Client: How does a binder cover a site where greasy side chains and an exposed strand edge lie among charged and polar groups? The target is small nuclear ribonucleoprotein E from teleost fish.

Target: MAYRGQGQKVQKVMVQPINLIFRYLQNRSRIQVWLYEQVNMRIEGCIIGFDEYMNLVLDDAEEVHMKTKNRKPLGRIMLKGDNITLLQSVSN

Starting minibinder: NGKRAFFFLGRNMKKPLKVLKTVNNRLDKVIKKYQETGDKEEFKKAFQEILKMVEEAKKTFSPEEQEFLIIIYKILVRYKRKVLSQ

The two are predicted to dock like this:
């Protein structure tokens, strides 16, 4: 079967801008996390820990369903860095 | 103290976070230049200067602050390898 995905994303050689991760470590503010190949749901939370693979520990985490705006509390979770596409400040 | 454990952010991280801010500013410039030129050798040299700065800075820090910067260093090394493998 031939590949049918969006090619434009794959053309960026520096897929995950490390400086965004570093910025939110500095700010220690609540963030919204975009997940790989998931457009309908995001995770929000506060970064309280990390490791060398950029896996993140989020506190007061929530699932945010983008179409309905429904929220599901998750408490404290770990997100694998490989699943993170983008981080965004919630308050802005 | 497991070597694979998460580092949890403490209350007083002012000095290592200032280092991280400097790292991030320099990294932004190195990345932009590489996007413009595609010059892998220039990227390697500039990136190595960032790594040296982190190593030098952590020598004056407390053990907890050093641990933070060690993890930042490892993240930077992984990133450098990922960029150069493309």
């Amino acid at each position: 079967m031939a590949y049918r995905g969006q090619g434009q994303k794959v053309q960026k050689v520096m897929v995950q801008p490390i400086n965004l991760i570093f910025r939110y470590l500095q700010n220690r503010s609540r963030i919204q996390v975009w997940l790989y190949e998931q457009v309908n749901m995001r995770i929000e939370g506060c970064i309280i820990g990390f490791d060398e693979y950029m896996n993140l520990v989020l506190d007061d985490a929530e699932e945010v369903h983008m179409k309905t705006k429904n929220r599901k509390p998750l408490g404290r979770i770990m997100l694998k860095g490989d699943n993170i596409t983008l981080l965004q400040s919630v308050s802005n | 103290n497991g070597k694979r454990a998460f580092f949890f952010l403490g209350r007083n991280m002012k000095k290592p976070l200032k280092v991280l801010k400097t790292v991030n500013n320099r990294l932004d410039k190195v990345i932009k230049k590489y996007q413009e030129t595609g010059d892998k050798e220039e990227f390697k040299k500039a990136f190595q200067e960032i790594l040296k700065m982190v190593e030098e800075a952590k020598k004056t820090f407390s053990p907890e602050e050093q641990e933070f910067l060690i993890i930042i260093y490892k993240i930077l090394v992984r990133y450098k390898r990922k960029v150069l493998s493309q």

Consultant: It has to bury nonpolar surface without depriving polar groups of partners. Every structure and binding outcome here is computed rather than measured.

Client: The first trial makes p.Arg11Lys and p.Lys21Gln in the binder. The old residues only graze target Arg28 and Gln26, respectively.

Consultant: Predicted binding is essentially unchanged, so the start remains the working design. Lys11 still grazes Arg28, and Gln21 meets target Phe22 without evident benefit.

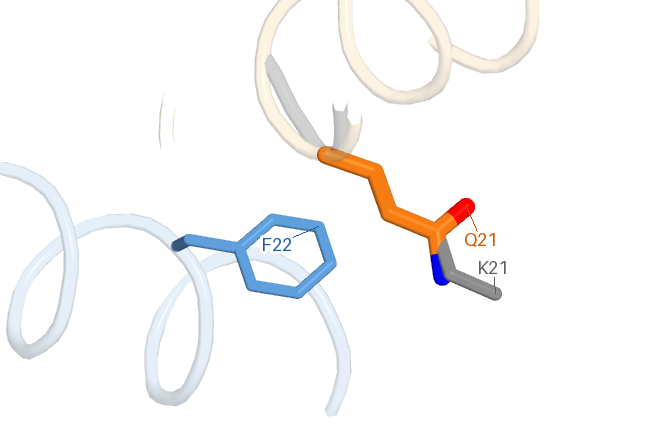
Binder p.Lys21Gln near target Phe22, with the old side chain overlaid in gray, the new one orange and the target blue. Throughout, dashed lines are the polar contacts of just the one model drawn; the text goes by what most predictions agree on, which may be fewer bonds.

Client: What about p.Phe8Tyr? This loop residue rests on target Ile48, Gly49 and Val57.

Consultant: Computed binding holds about level, and Phe8 stays. Tyrosine keeps the Ile48 and Val57 contacts, suggesting that its ring does the same job.

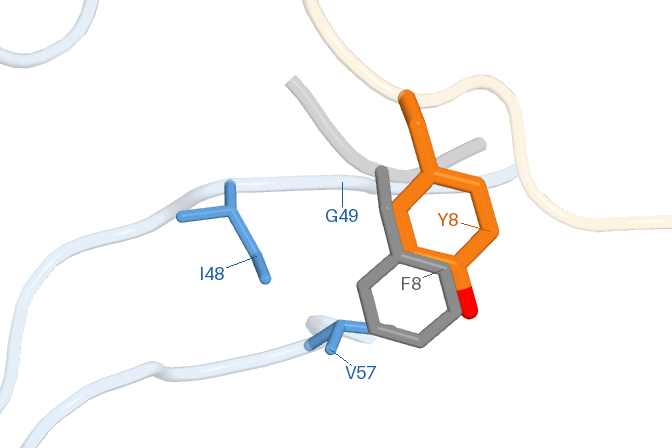
Binder p.Phe8Tyr beside target Ile48, Gly49 and Val57.

Client: And p.Arg11Trp, at the loop position skimming target Arg28?

Consultant: There is no real change in predicted binding, so it is set aside. Even tryptophan hardly reaches Arg28, so this position probably lies at the margin.

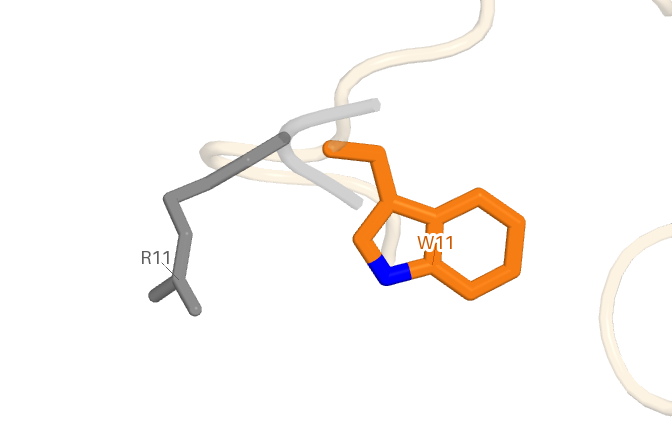
Binder p.Arg11Trp, overlaid, with no target residue near enough to draw.

Client: Next come p.Phe8Arg and p.Ile75Met. Phe8 lies on the target strand, while Ile75, in helix 3, touches target Ile18, Phe22, Phe50, Glu52 and Met54.

Consultant: Computed binding is about the same, and neither is kept. Arg8 only brushes Ile48, while Met75 retains all those partners but Ile18. This pose seems to depend little on the ring at position 8.

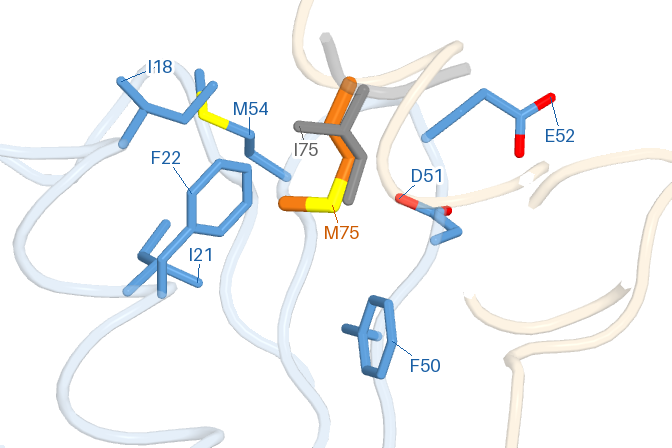
Binder p.Ile75Met among target Ile18, Phe22, Phe50, Glu52 and Met54.

Client: What if p.Ile75Arg, at that same patch, accompanies p.Phe6Leu? Loop residue Phe6 covers target Phe50, Asp51, Asn55, Val57 and Met78.

Consultant: The pair is predicted to destabilize the complex severely, leaving no reliable pose. Burying a charge among nonpolar groups is a plausible cause, but losing the ring may also matter.

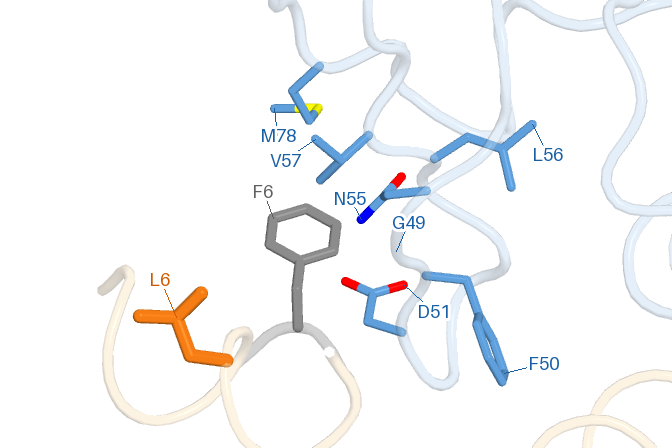
Binder p.Phe6Leu laid onto the earlier pose, near target Phe50, Asp51, Asn55, Val57 and Met78.

Client: How do p.Leu20Lys and p.Lys21Asn fare in helix 1? Leu20 sits against target Phe22 and Gln26, and Lys21 skims Gln26.

Consultant: Computed binding goes down sharply, and the binder cannot be placed with confidence. Position 21 tolerates glutamine in the first trial, so I suspect the charge at 20, though neither substitution is isolated.

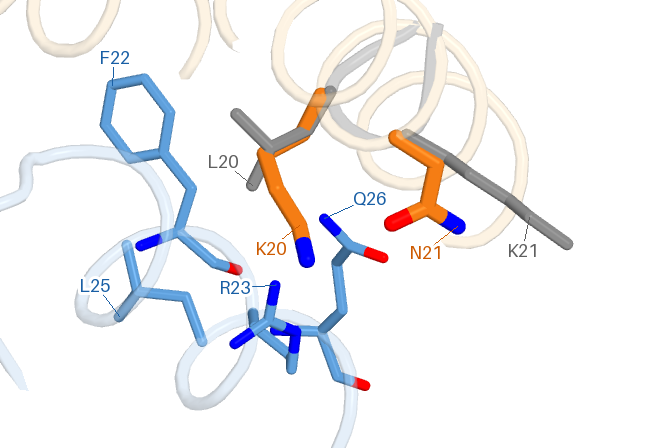
Binder p.Leu20Lys and p.Lys21Asn laid onto the earlier pose, near target Phe22, Arg23, Leu25 and Gln26.

Client: Then p.Leu9Glu? Leu9, in the loop, touches target Ile48 and shares a backbone hydrogen bond with it.

Consultant: Predicted binding is improved, and this becomes the working design. Glu9 itself merely grazes target Arg76, but the pose shifts: binder Phe6 now makes a backbone hydrogen bond with target Phe50, and binder Phe8 takes over the one with Ile48. The gain probably comes from this new alignment along the strand.

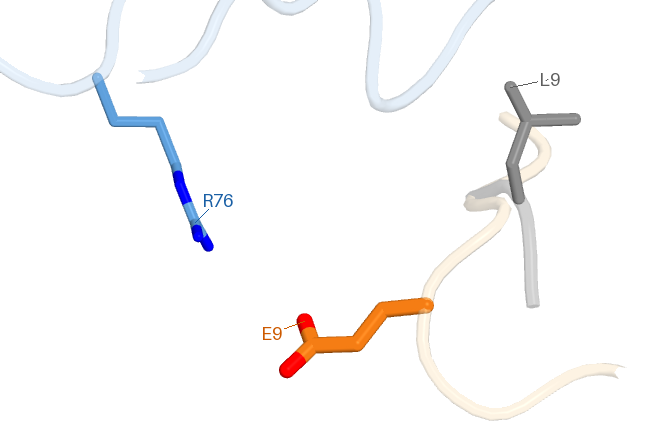
Binder p.Leu9Glu near target Arg76, with the old binder laid onto the new pose.

Client: From there, what of p.Lys3Ser with p.Phe8Gln? Loop residue Lys3 has no lasting contact, while Phe8 now lies against target Arg28, Ile48 and Phe50.

Consultant: Computed binding goes down. The pose moves, Ser3 and Gln8 scarcely reach target Glu52 and Ile48, respectively, and binder Phe6 loses its backbone bond. Removing the ring is the likelier cause.

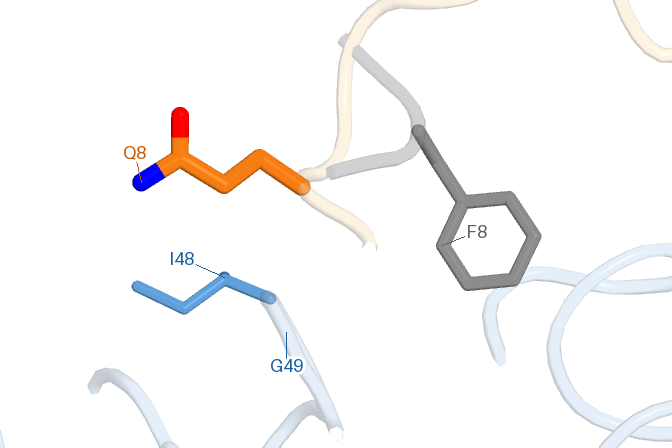
Binder p.Phe8Gln, overlaid, near target Ile48 and Gly49.

Client: And p.Phe8Leu alone, replacing that same ring?

Consultant: It is predicted to destabilize the complex. In a shifted pose, leucine keeps the backbone bond and touches target Tyr24, Leu25, Ile48 and Phe50, but helix 1 trades away some contacts. Being nonpolar is apparently not enough here.

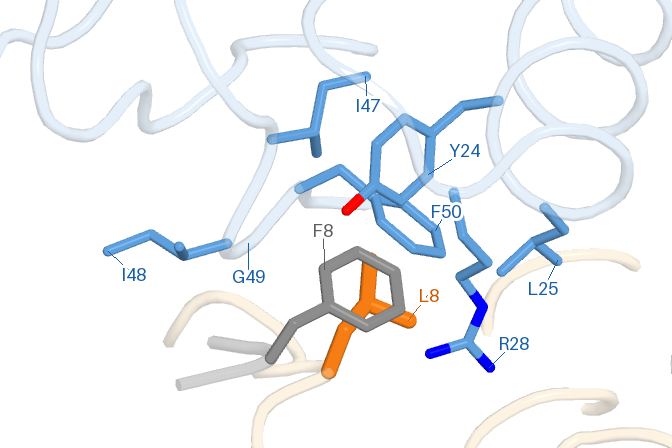
Binder p.Phe8Leu among target Tyr24, Leu25, Arg28, Ile48 and Phe50.

Client: What does p.Arg78Tyr do? Arg78, in helix 3, leans on target Tyr53.

Consultant: Predicted binding is reduced. Tyrosine still meets Tyr53, but the binder shifts, separating its Phe8 from target Arg28 and its Leu20 from target Gln26. The cost may lie in that rearrangement.

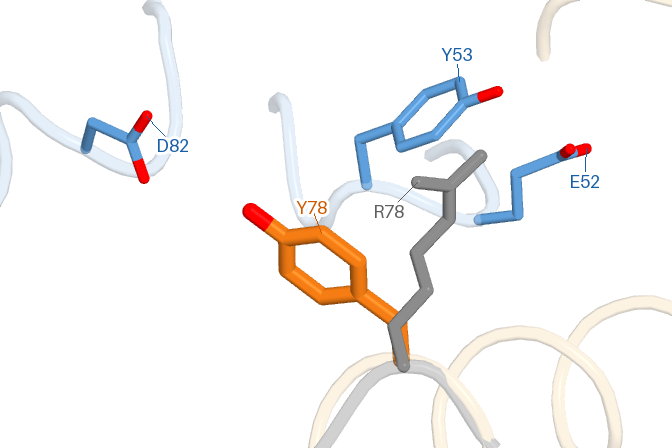
Binder p.Arg78Tyr, overlaid, near target Glu52, Tyr53 and Asp82.

Client: Suppose p.Phe8Leu, on the strand edge, comes with p.Lys3Gly, where lysine has no steady partner?

Consultant: Computed binding goes down again. Gly3 finds no partner either, and Leu8 settles on target Tyr24, Ile47 and Phe50 as the pose moves. Glycine evidently does not make up for the missing ring.

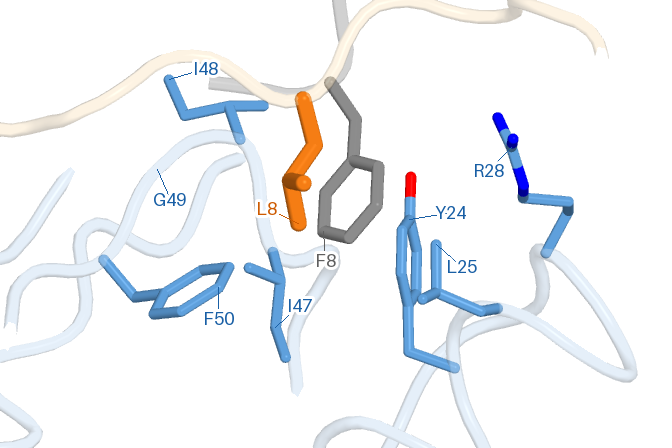
Binder p.Phe8Leu beside target Tyr24, Ile47, Ile48 and Phe50.

Client: How about p.Asp28Pro and p.Ile71Val? Asp28 hydrogen-bonds to target Asn19 and forms a salt bridge with target Arg23. Ile71, in helix 3, touches target Phe50, Asp51 and Glu52.

Consultant: Together they are predicted to destabilize the complex. The pose shifts, Pro28 loses both polar links, and Val71 no longer reaches Glu52. Proline may also distort helix 1, making it the stronger suspect.

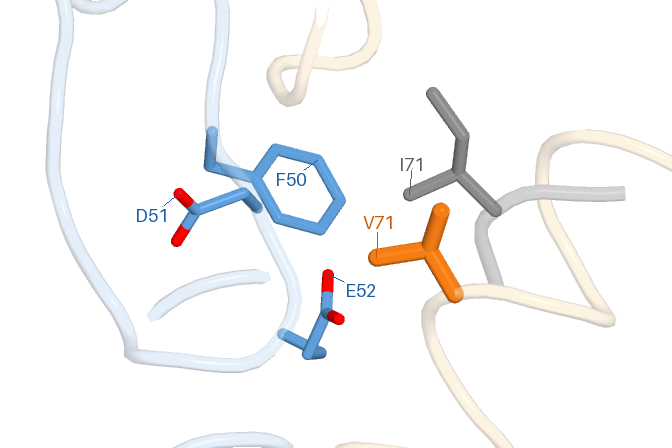
Binder p.Ile71Val beside target Phe50, Asp51 and Glu52.

Client: What happens with p.Phe8Arg now that the ring sits against target Arg28, Ile48 and Phe50?

Consultant: Predicted binding is greatly reduced. Arg8 barely reaches Ile48, and its backbone bond is gone. Arginine is tolerated in the starting pose, so the realigned loop probably brings its charge to a less welcoming spot, between nonpolar groups and positive Arg28.

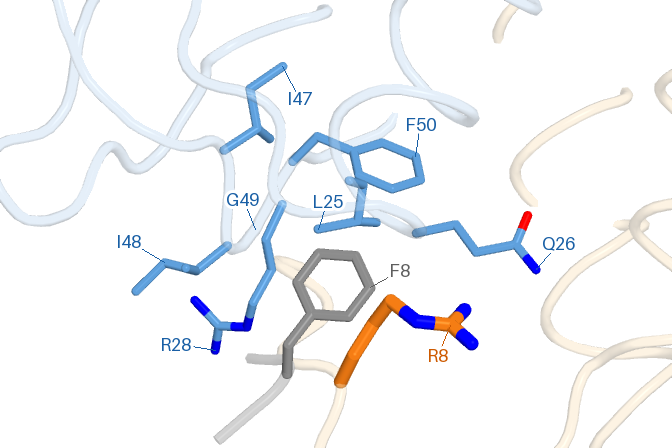
Binder p.Phe8Arg among target Leu25, Arg28, Ile48 and Phe50.

Client: Another trial pairs p.Ala5Met with p.Ile71Val. Loop residue Ala5 just brushes target Phe50 and Asp51, while Ile71 touches both and Glu52.

Consultant: Computed binding goes up, and both join the working design. Met5 spreads over target Phe50, Asp51, Asn55, Leu56 and Val57, while Val71 gives up Glu52. Methionine plausibly refills the surface vacated by binder Phe6 in the realignment, though it is never tried alone.

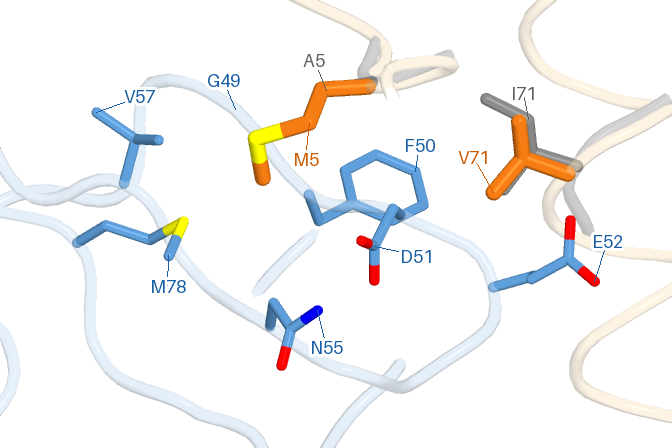
Binder p.Ala5Met and p.Ile71Val near target Phe50, Asp51, Glu52, Asn55 and Val57.

Client: And p.Asn24Ile with p.Ile75Ala? Asn24, in helix 1, hydrogen-bonds to the backbone of target Asn19 and touches Phe22. Ile75 occupies the patch around target Phe22 and Phe50.

Consultant: This pair is predicted to stabilize the complex, and both are carried forward. Ile24 lies against target Phe22, Arg23 and Gln26, and the backbone of binder Leu17 gains a hydrogen bond to Gln26. Ala75 keeps only Phe22 and Glu52, and binder Lys74 loses its salt bridge to Glu52. Nonpolar bulk on one helix and less bulk on the other may seat the binder better.

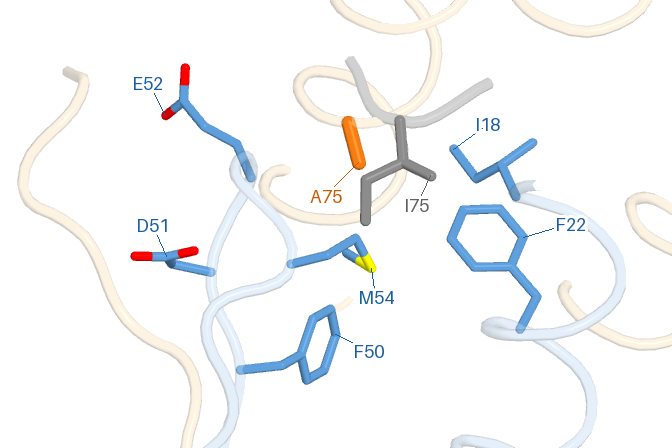
Binder p.Ile75Ala among target Ile18, Phe22, Phe50, Glu52 and Met54.

Client: What about p.Gly2Leu and p.Arg78Lys? Gly2, in the loop, has no steady partner, and Arg78 now touches target Glu52 and Tyr53.

Consultant: Predicted binding is reduced. Leu2 stays unengaged, while Lys78 keeps both partners and adds a salt bridge to Glu52. These local contacts do not explain the decline.

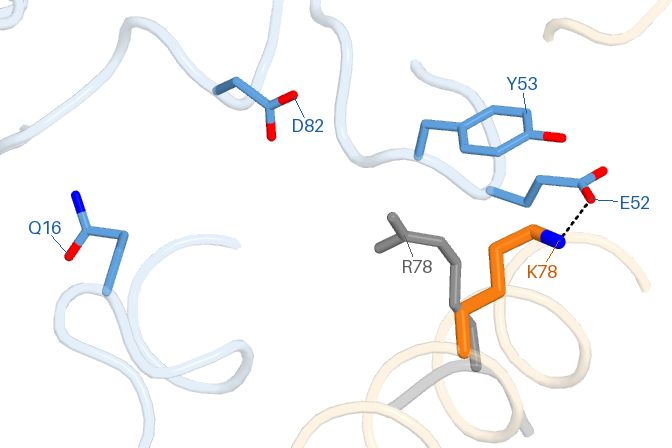
Binder p.Arg78Lys near target Gln16, Glu52, Tyr53 and Asp82.

Client: And p.Phe8Asn? The ring currently contacts target Leu25, Arg28, Ile48 and Phe50.

Consultant: Computed binding goes down steeply. Asn8 retains only Ile48, backbone bond included, suggesting that strand pairing needs the ring's packing alongside it.

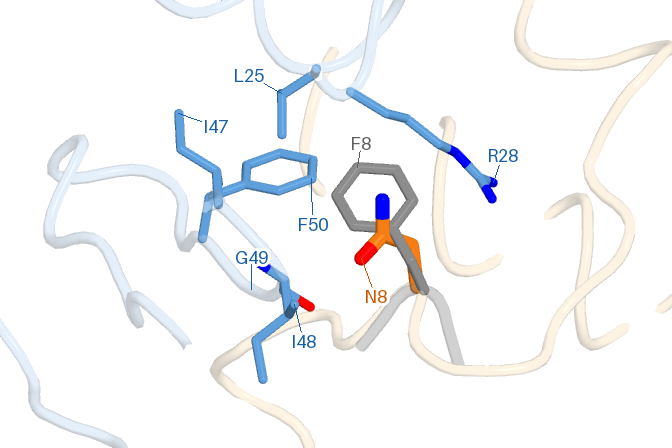
Binder p.Phe8Asn among target Leu25, Arg28, Ile48 and Phe50.

Client: What does p.Ala75Met do, where alanine touches target Phe22 and Glu52?

Consultant: It is predicted to destabilize the complex. Met75 adds target Phe50 and binder Lys74 regains its salt bridge, but binder Ile31 leaves target Asn19. Methionine seems an acceptable stand-in for isoleucine earlier, yet alanine may let the helices sit better here.

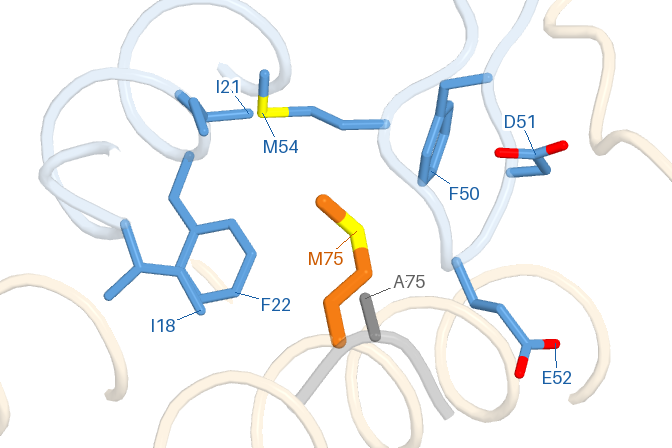
Binder p.Ala75Met among target Ile18, Phe22, Phe50, Glu52 and Met54.

Client: Which design comes out best overall?

Consultant: The one carrying p.Ala5Met, p.Leu9Glu, p.Asn24Ile, p.Ile71Val and p.Ile75Ala. Its predicted binding is greatly improved over the start, and its interface is modelled with confidence.

Final sequence: NGKRMFFFEGRNMKKPLKVLKTVINRLDKVIKKYQETGDKEEFKKAFQEILKMVEEAKKTFSPEEQEFLIVIYKALVRYKRKVLSQ

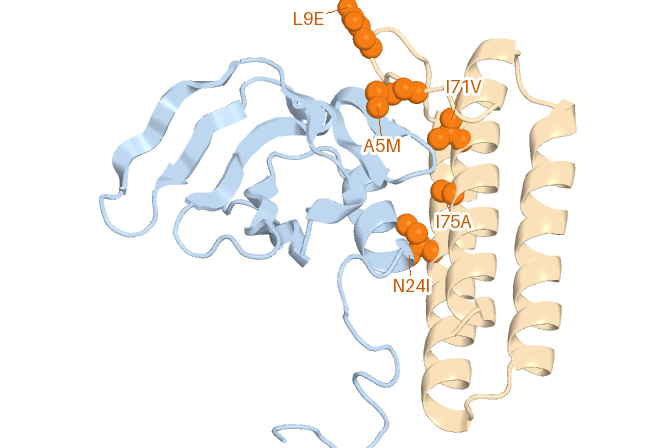
The final complex, with the target pale blue, the binder pale orange and the substituted side chains as orange spheres.

Client: So what does this target want from a binder?

Consultant: The predictions favor a loop that pairs with the target strand, joining the backbones of binder Phe6 and Phe8 to target Phe50 and Ile48. That alignment appears with glutamate at binder position 9. It then favors phenylalanine at 8 and probably a long nonpolar side chain at 5.

On the helices, they favor nonpolar binder residues around target Phe22, including Leu20, Ile24, Leu27, Ile72 and Leu76, with a small one at 75. Binder Phe68 and Val71 cover target Phe50. At the rim, binder Asp28 pairs with target Asn19 and Arg23, and binder Arg78 rests on target Glu52 and Tyr53.

They disfavor leucine, polar or charged residues at 8 in this alignment, and tyrosine at 78. Positive charge at 20 or 75 and proline at 28 also look worth avoiding, though that evidence comes only from paired substitutions.